# Tuning a minibinder against a Mycoplasmatota virulence protein

The target was a virulence protein from Mycoplasmatota, or possibly one domain of it.

Target sequence: MYGLVFYLKKEILMREYDQGESDYKQAYEDIRDILRHYGFHWLSNSFYFSRSINNLLQITKALQHIKSISWFKKALVSLHVFKMEDLSNFTEYIIGEE

Starting minibinder: SMLDRLIRQTLRNMVDNVQDERDFERALRREAEAEEGAEDAEANARSRAEQGAMGMFFLRARRRNLRRRLRFLRRLRAAA

Predicted structure:
């Protein structure tokens, strides 16, 4: 199972992201839509994961696509790809009353 | 023991890394074959070369980290 996490510099993103009347926060929705095409599902913030990707090629295609986006590249502080064995959701366990 | 379990898991991950490389190379070859004779053959070949470099960078980095982890765990076991 692969994951992807990135950090964008807000000040650069605000300057470089120009999609008409949309504010800079739409940039994160645009990236989410692109990454979903490659099999990445949004978890929280800028953290994405995939259970369906079994081959690194799909990840390199996703990276190639986002590299082509000038405002993303200019705003990018860091980006990491990692392989993980499991992802468990403990939200309801923590929130639950007993 | 816990150290023996961690060593075995690290060895399995090293085997998986070899298999991931074979799978990646196979997928790249299939794409090259599917793109044979296309009008944008040179641009496609450059794109595939970049993808290859990205994938090999990840696989090599992971292999180095797994080797370091294995050496560390074996030293811990020898000291116990």

Every structure and binding outcome here came from prediction rather than measurement.

## The target-facing side of helix 2

The first mutant, F58N, replaced a binder phenylalanine that lay against the target's Tyr2, Leu56, Val81 and Phe82. Under this variant, the predicted interaction was strongly disfavored, and no reliable complex emerged. A small polar amide probably could not cover that hydrophobic patch as the ring had.

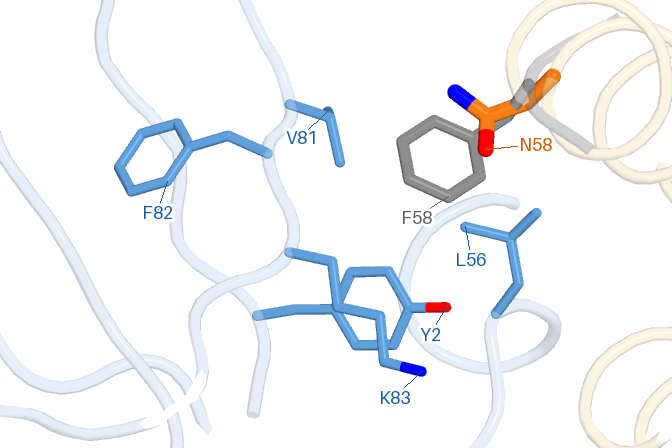
F58N near the target's Tyr2, Leu56, Val81, Phe82 and Lys83, with the old side chain gray, the new one orange and target residues blue. These views use one predicted model apiece and draw its polar contacts as dashes; the text follows the consensus of the predictions, so the two can differ.

E50S removed a glutamate that hydrogen-bonded to the target's Gln64 and formed a salt bridge with its Lys67. Predicted binding strength shrank sharply, leaving no trustworthy pose. Serine is uncharged and likely too short to reach those partners.

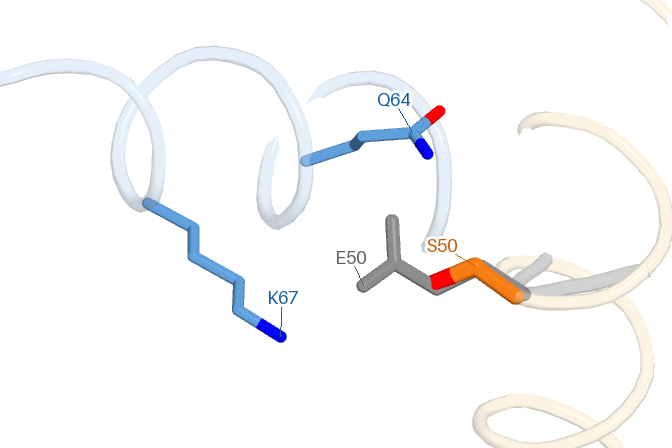
E50S with the target's Gln64 and Lys67.

L59P changed a leucine that rested on the target's Leu56. It made for a far worse predicted binder, with no dependable placement on the target. Proline lacks a backbone NH and may have distorted helix 2, besides giving up the leucine's contact.

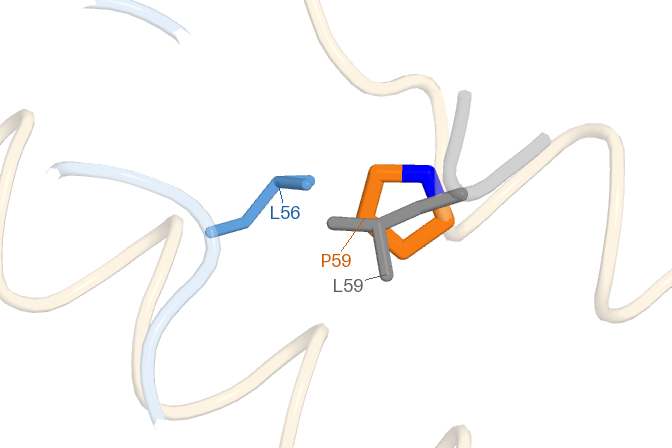
L59P laid onto the earlier design's pose, beside the target's Leu56.

## Helix 1 and the surroundings of Gln64

L11R altered a helix 1 residue with no consistent target contact. With arginine there, expected affinity rose, and the mutant became the running best. Arg11 made no lasting contact either, so the interface did not explain the gain.

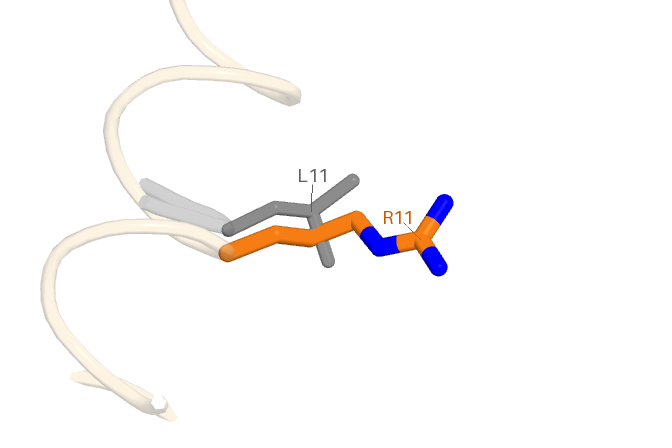
L11R, with no target residue near enough to draw.

The next mutant combined M14Q, Q51Y and L59V. Binder Met14 had no regular partner, Gln51 lay against the target's Leu57, Thr60 and Gln64 and hydrogen-bonded to the last, and Leu59 touched target Leu56. In the prediction, the set disfavored complex formation and was dropped.

Tyr51 reached target Lys61 but lost the hydrogen bond, Val59 only grazed Leu56, and Gln14 stayed out of contact. Binder Leu28 also slipped off target Leu57. Any of these losses could have contributed.

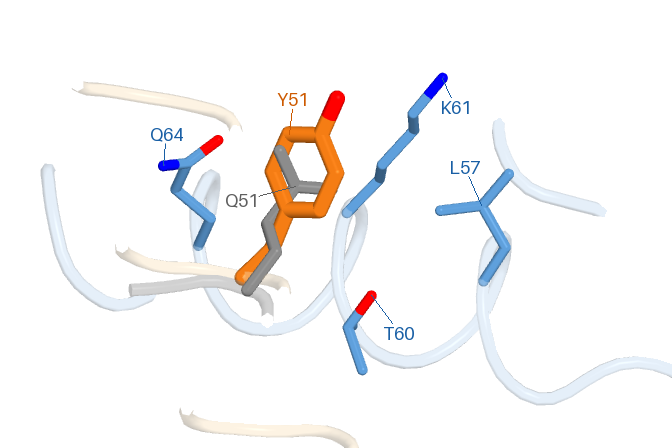
Q51Y among the target's Leu57, Thr60, Lys61 and Gln64.

Q51W changed that same glutamine alone, with its hydrogen bond to target Gln64 and its contacts with Leu57 and Thr60. The modelled interaction was heavily disfavored. With no credible pose to inspect, the cause was unclear, beyond the suggestion that this version of the binder accommodated the ring poorly.

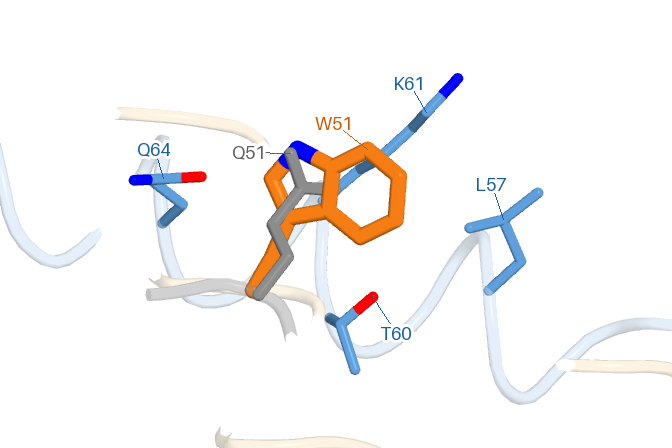
Q51W with the target's Leu57, Thr60, Lys61 and Gln64.

R26A trimmed a helix 1 arginine that had no stable contact with the target. Predicted binding strength persisted at about the same level, and the mutation was not kept. Ala26 also made no contact, suggesting that the position mattered little.

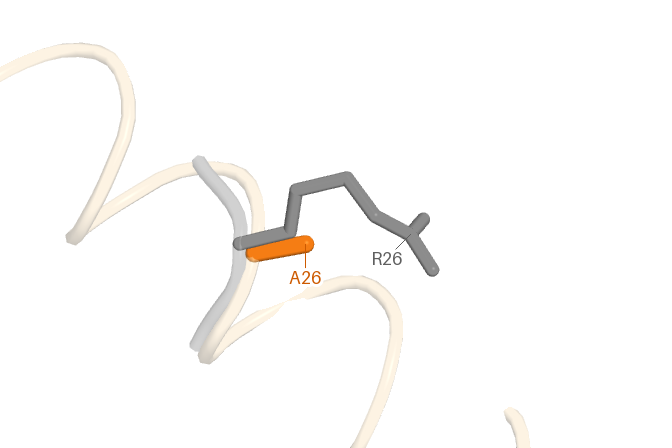
R26A, with no target residue close enough to show.

E21Q, S47R and A61D came together. Of the old residues, only Ser47 engaged the target, through backbone and side-chain hydrogen bonds with Gln64. The trio made for a better predicted binder and became the running best.

Arg47 kept only the backbone bond, while Gln21 and Asp61 found no target partner. A close approach between the positive charges of binder Arg62 and target Lys83 disappeared. Reduced repulsion may have helped, though no single mutation could be credited.

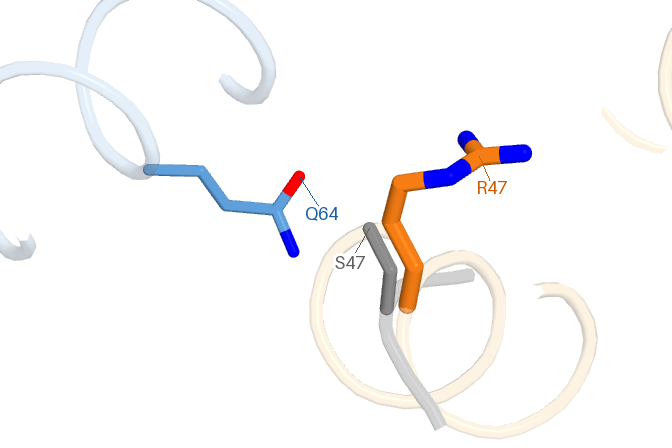
S47R beside the target's Gln64.

## Helix 1 between the target's Leu57 and Lys83

L28E put a charge in place of a leucine that leaned on the target's Leu57. Expected affinity fell, and the running best stood. Glu28 hardly reached Leu57, and nearby, binder Glu50 replaced Met54 in pressing against target Gln64. A carboxylate was probably a poor neighbor for the target's leucine.

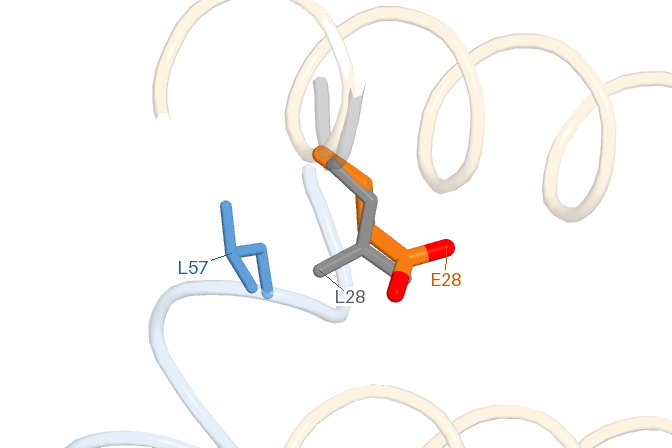
L28E next to the target's Leu57.

F24W enlarged a ring that sat against the target's Leu56, Leu57 and Thr60. The prediction strongly disfavored complex formation and offered no convincing pose. The site may have been too snug for an indole.

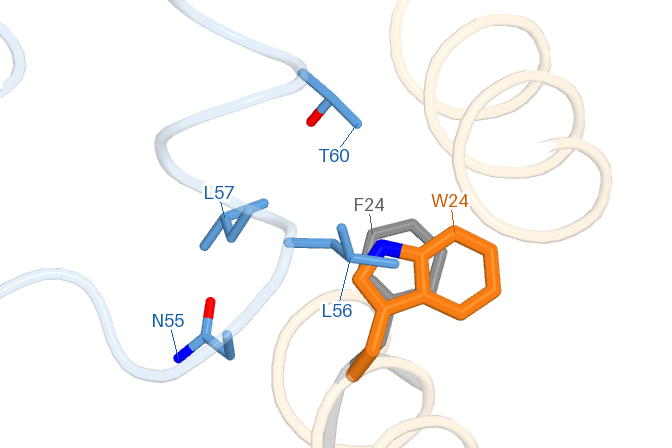
F24W with the target's Asn55, Leu56, Leu57 and Thr60.

Next came N13L, D20N and Q51L. Binder Asn13 brushed the target's Glu85, Asp20 formed a salt bridge with its Lys83, and Gln51 held its hydrogen bond and contacts around Gln64. The predicted interaction was disfavored, so none was carried forward.

Leu13 still only skimmed Glu85, and Asn20 traded the salt bridge for a hydrogen bond to target Tyr2. Leu51 added contact with target Lys61 but could not hydrogen-bond to Gln64. Binder Asp23 also lost its backbone hydrogen bond to target Asn55. The missing polar links plausibly outweighed the gains.

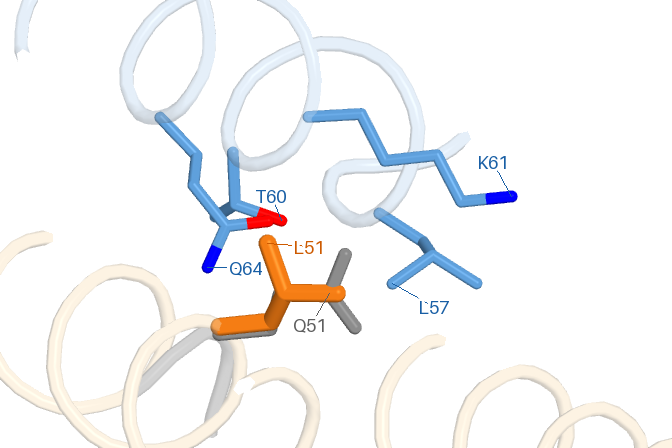
Q51L among the target's Leu57, Thr60, Lys61 and Gln64.

D23N neutralized the aspartate behind that backbone bond to the target's Asn55. Computed binding strength held roughly level, and the running best kept Asp23. Asn23 made the same bond, so the charge seemed dispensable.

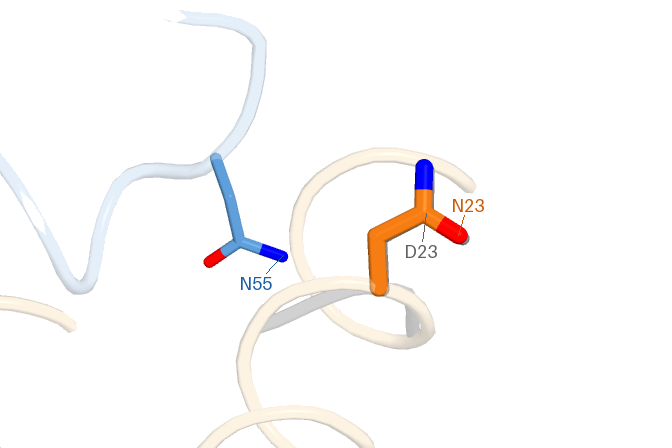
D23N beside the target's Asn55.

D20I changed only the aspartate paired with the target's Lys83. It made for a worse predicted binder and was discarded. Ile20 settled against target Leu56 and Lys83, and binder Asp16 took over the salt bridge. However, Asp23 lost its bond to Asn55, and binder Arg62 gave up its packing on Lys83 for a like-charge approach. Asp20 apparently organized this corner in a way that hydrophobic contact could not replace.

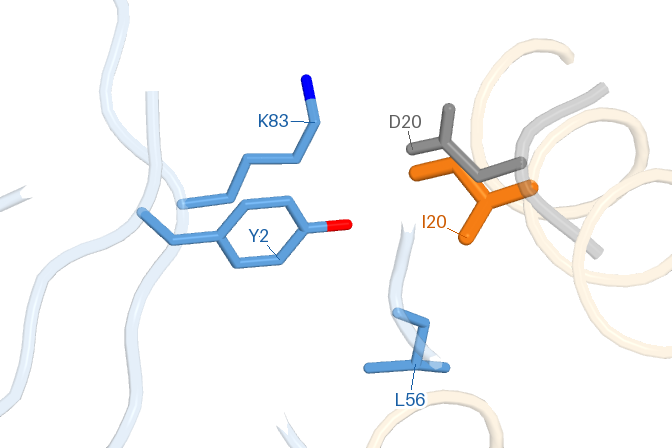
D20I with the target's Tyr2, Leu56 and Lys83.

## The middle of helix 2

M54I replaced a methionine stretched across the target's Thr60, Leu63 and Gln64. With isoleucine, expected affinity dropped, and Met54 stayed. Ile54 touched only Thr60, while binder Glu50 now rested against Gln64 without hydrogen-bonding to it. The shorter, branched side chain likely lacked methionine's reach.

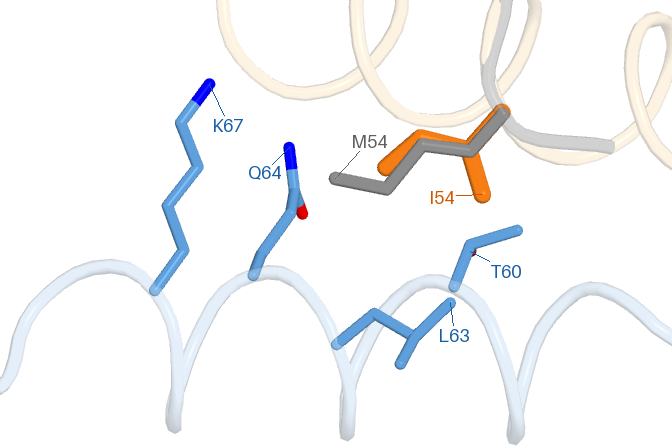
M54I near the target's Thr60, Leu63, Gln64 and Lys67.

Another mutant carried E25L, Q51W and G52Y. Binder Glu25 and Gly52 had no persistent target contacts, while Gln51 still met Leu57, Thr60 and Gln64. The combination was predicted to favor complex formation and became the running best.

Trp51 spread across the target's Leu57, Thr60, Lys61 and Gln64 and, unlike tyrosine or leucine, kept a hydrogen bond to Gln64. Binder Arg47 also gained packing against Gln64, while Leu25 and Tyr52 stayed clear of the target. Since Q51W alone had fared so badly earlier, the ring probably depended on its context. Its companion mutations, or those adopted in between, may have helped seat it.

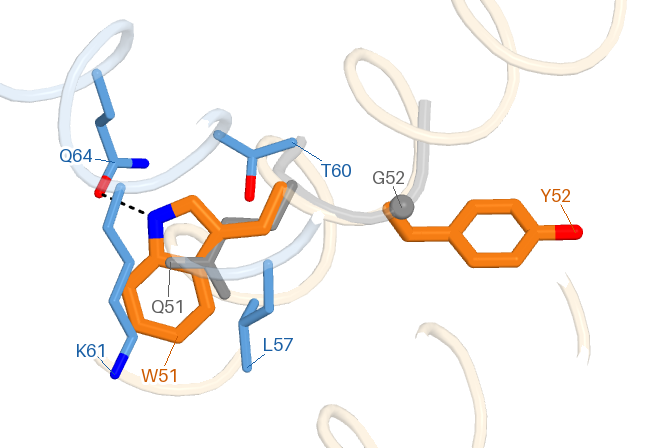
Q51W and G52Y with the target's Leu57, Thr60, Lys61 and Gln64.

## Around the rim of the interface

Q9K, D20Q and A27V were tried together. Binder Gln9 glanced off the target's Glu85, Asp20 paired with its Lys83, and Ala27 nestled against its Leu57. The modelled interaction was strongly disfavored, and the set was dropped.

Lys9 gained a salt bridge to Glu85, Gln20 swapped Lys83 for a hydrogen bond to target Tyr2, and Val27 touched target Asn55 as well as Leu57. Losing Asp20 was a likely cost, as in earlier mutants, though crowding by valine could also have contributed.

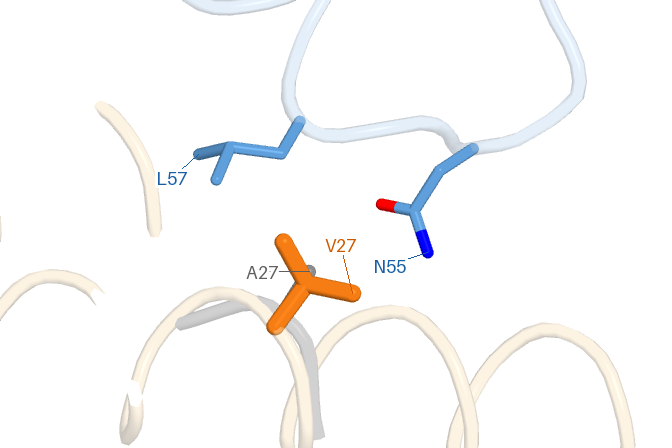
A27V beside the target's Asn55 and Leu57.

L59F put a ring where leucine met the target's Leu56. Predicted binding strength declined, leaving the running best in place. Phe59 still touched Leu56, but binder Arg62 stopped packing against target Lys83, and Asp20 began to. The extra bulk may have nudged its neighbors into a poorer arrangement.

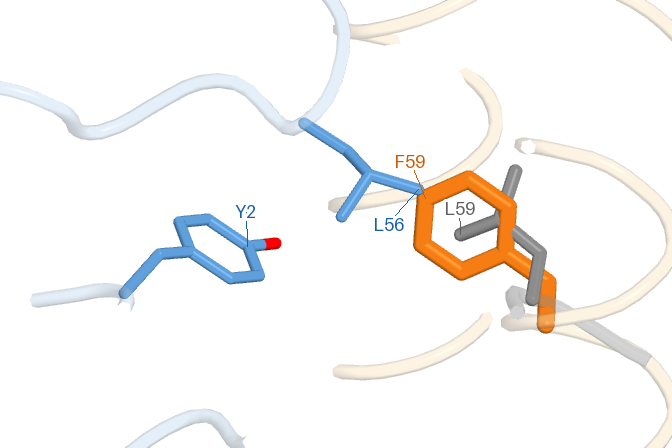
L59F near the target's Tyr2 and Leu56.

A43E added a charge at a helix 2 position without a regular target contact. It made for an essentially unchanged predicted binder and was not adopted. Glu43 found no partner on the target, which probably explained the lack of effect.

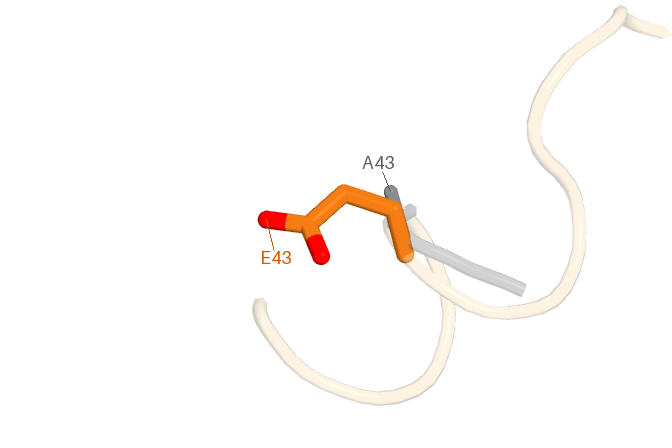
A43E, with no target residue within drawing range.

## What this target wants from a binder

The best design overall carried L11R, E21Q, E25L, S47R, Q51W, G52Y and A61D. It was predicted to bind far better than the start, with a confidently modelled interface.

Final sequence: SMLDRLIRQTRRNMVDNVQDQRDFLRALRREAEAEEGAEDAEANARRRAEWYAMGMFFLRDRRRNLRRRLRFLRRLRAAA

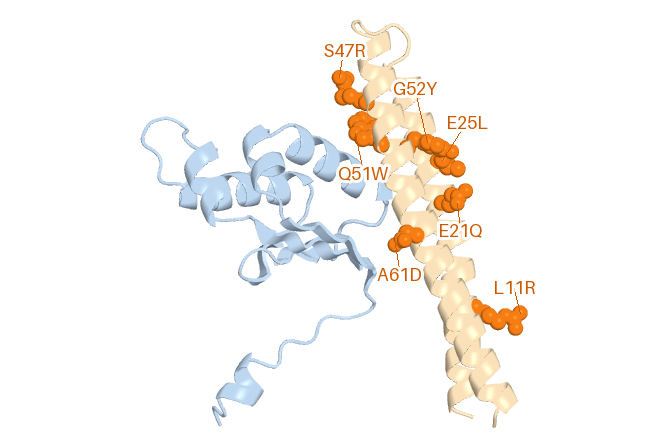
The final complex, with the target pale blue, the binder pale orange and side chains that differ from the start as orange spheres.

The predictions favored a hydrophobic center with well-fitted side chains. Binder Phe58 covered the target's Tyr2, Leu56, Val81 and Phe82, and Phe24 lay over Leu56, Leu57 and Thr60. Long, flexible methionine suited binder position 54, and leucine suited position 59. Trp51 offered broad contact plus a hydrogen bond to target Gln64, but was favored only alongside other mutations.

Around that center, the predictions favored acids facing the target's lysines: Asp20 for Lys83 and Glu50 for Lys67. Glu31 also paired with Lys61, though it was never varied. Binder position 23 accepted either aspartate or asparagine for its backbone bond to target Asn55.

The changes to avoid, by these predictions, were small polar residues at binder positions 50 and 58, tryptophan at 24, glutamate at 28, isoleucine at 54, proline or phenylalanine at 59, and loss of the acid at 20. Positions away from the target also deserved attention, since every favored mutant changed at least one.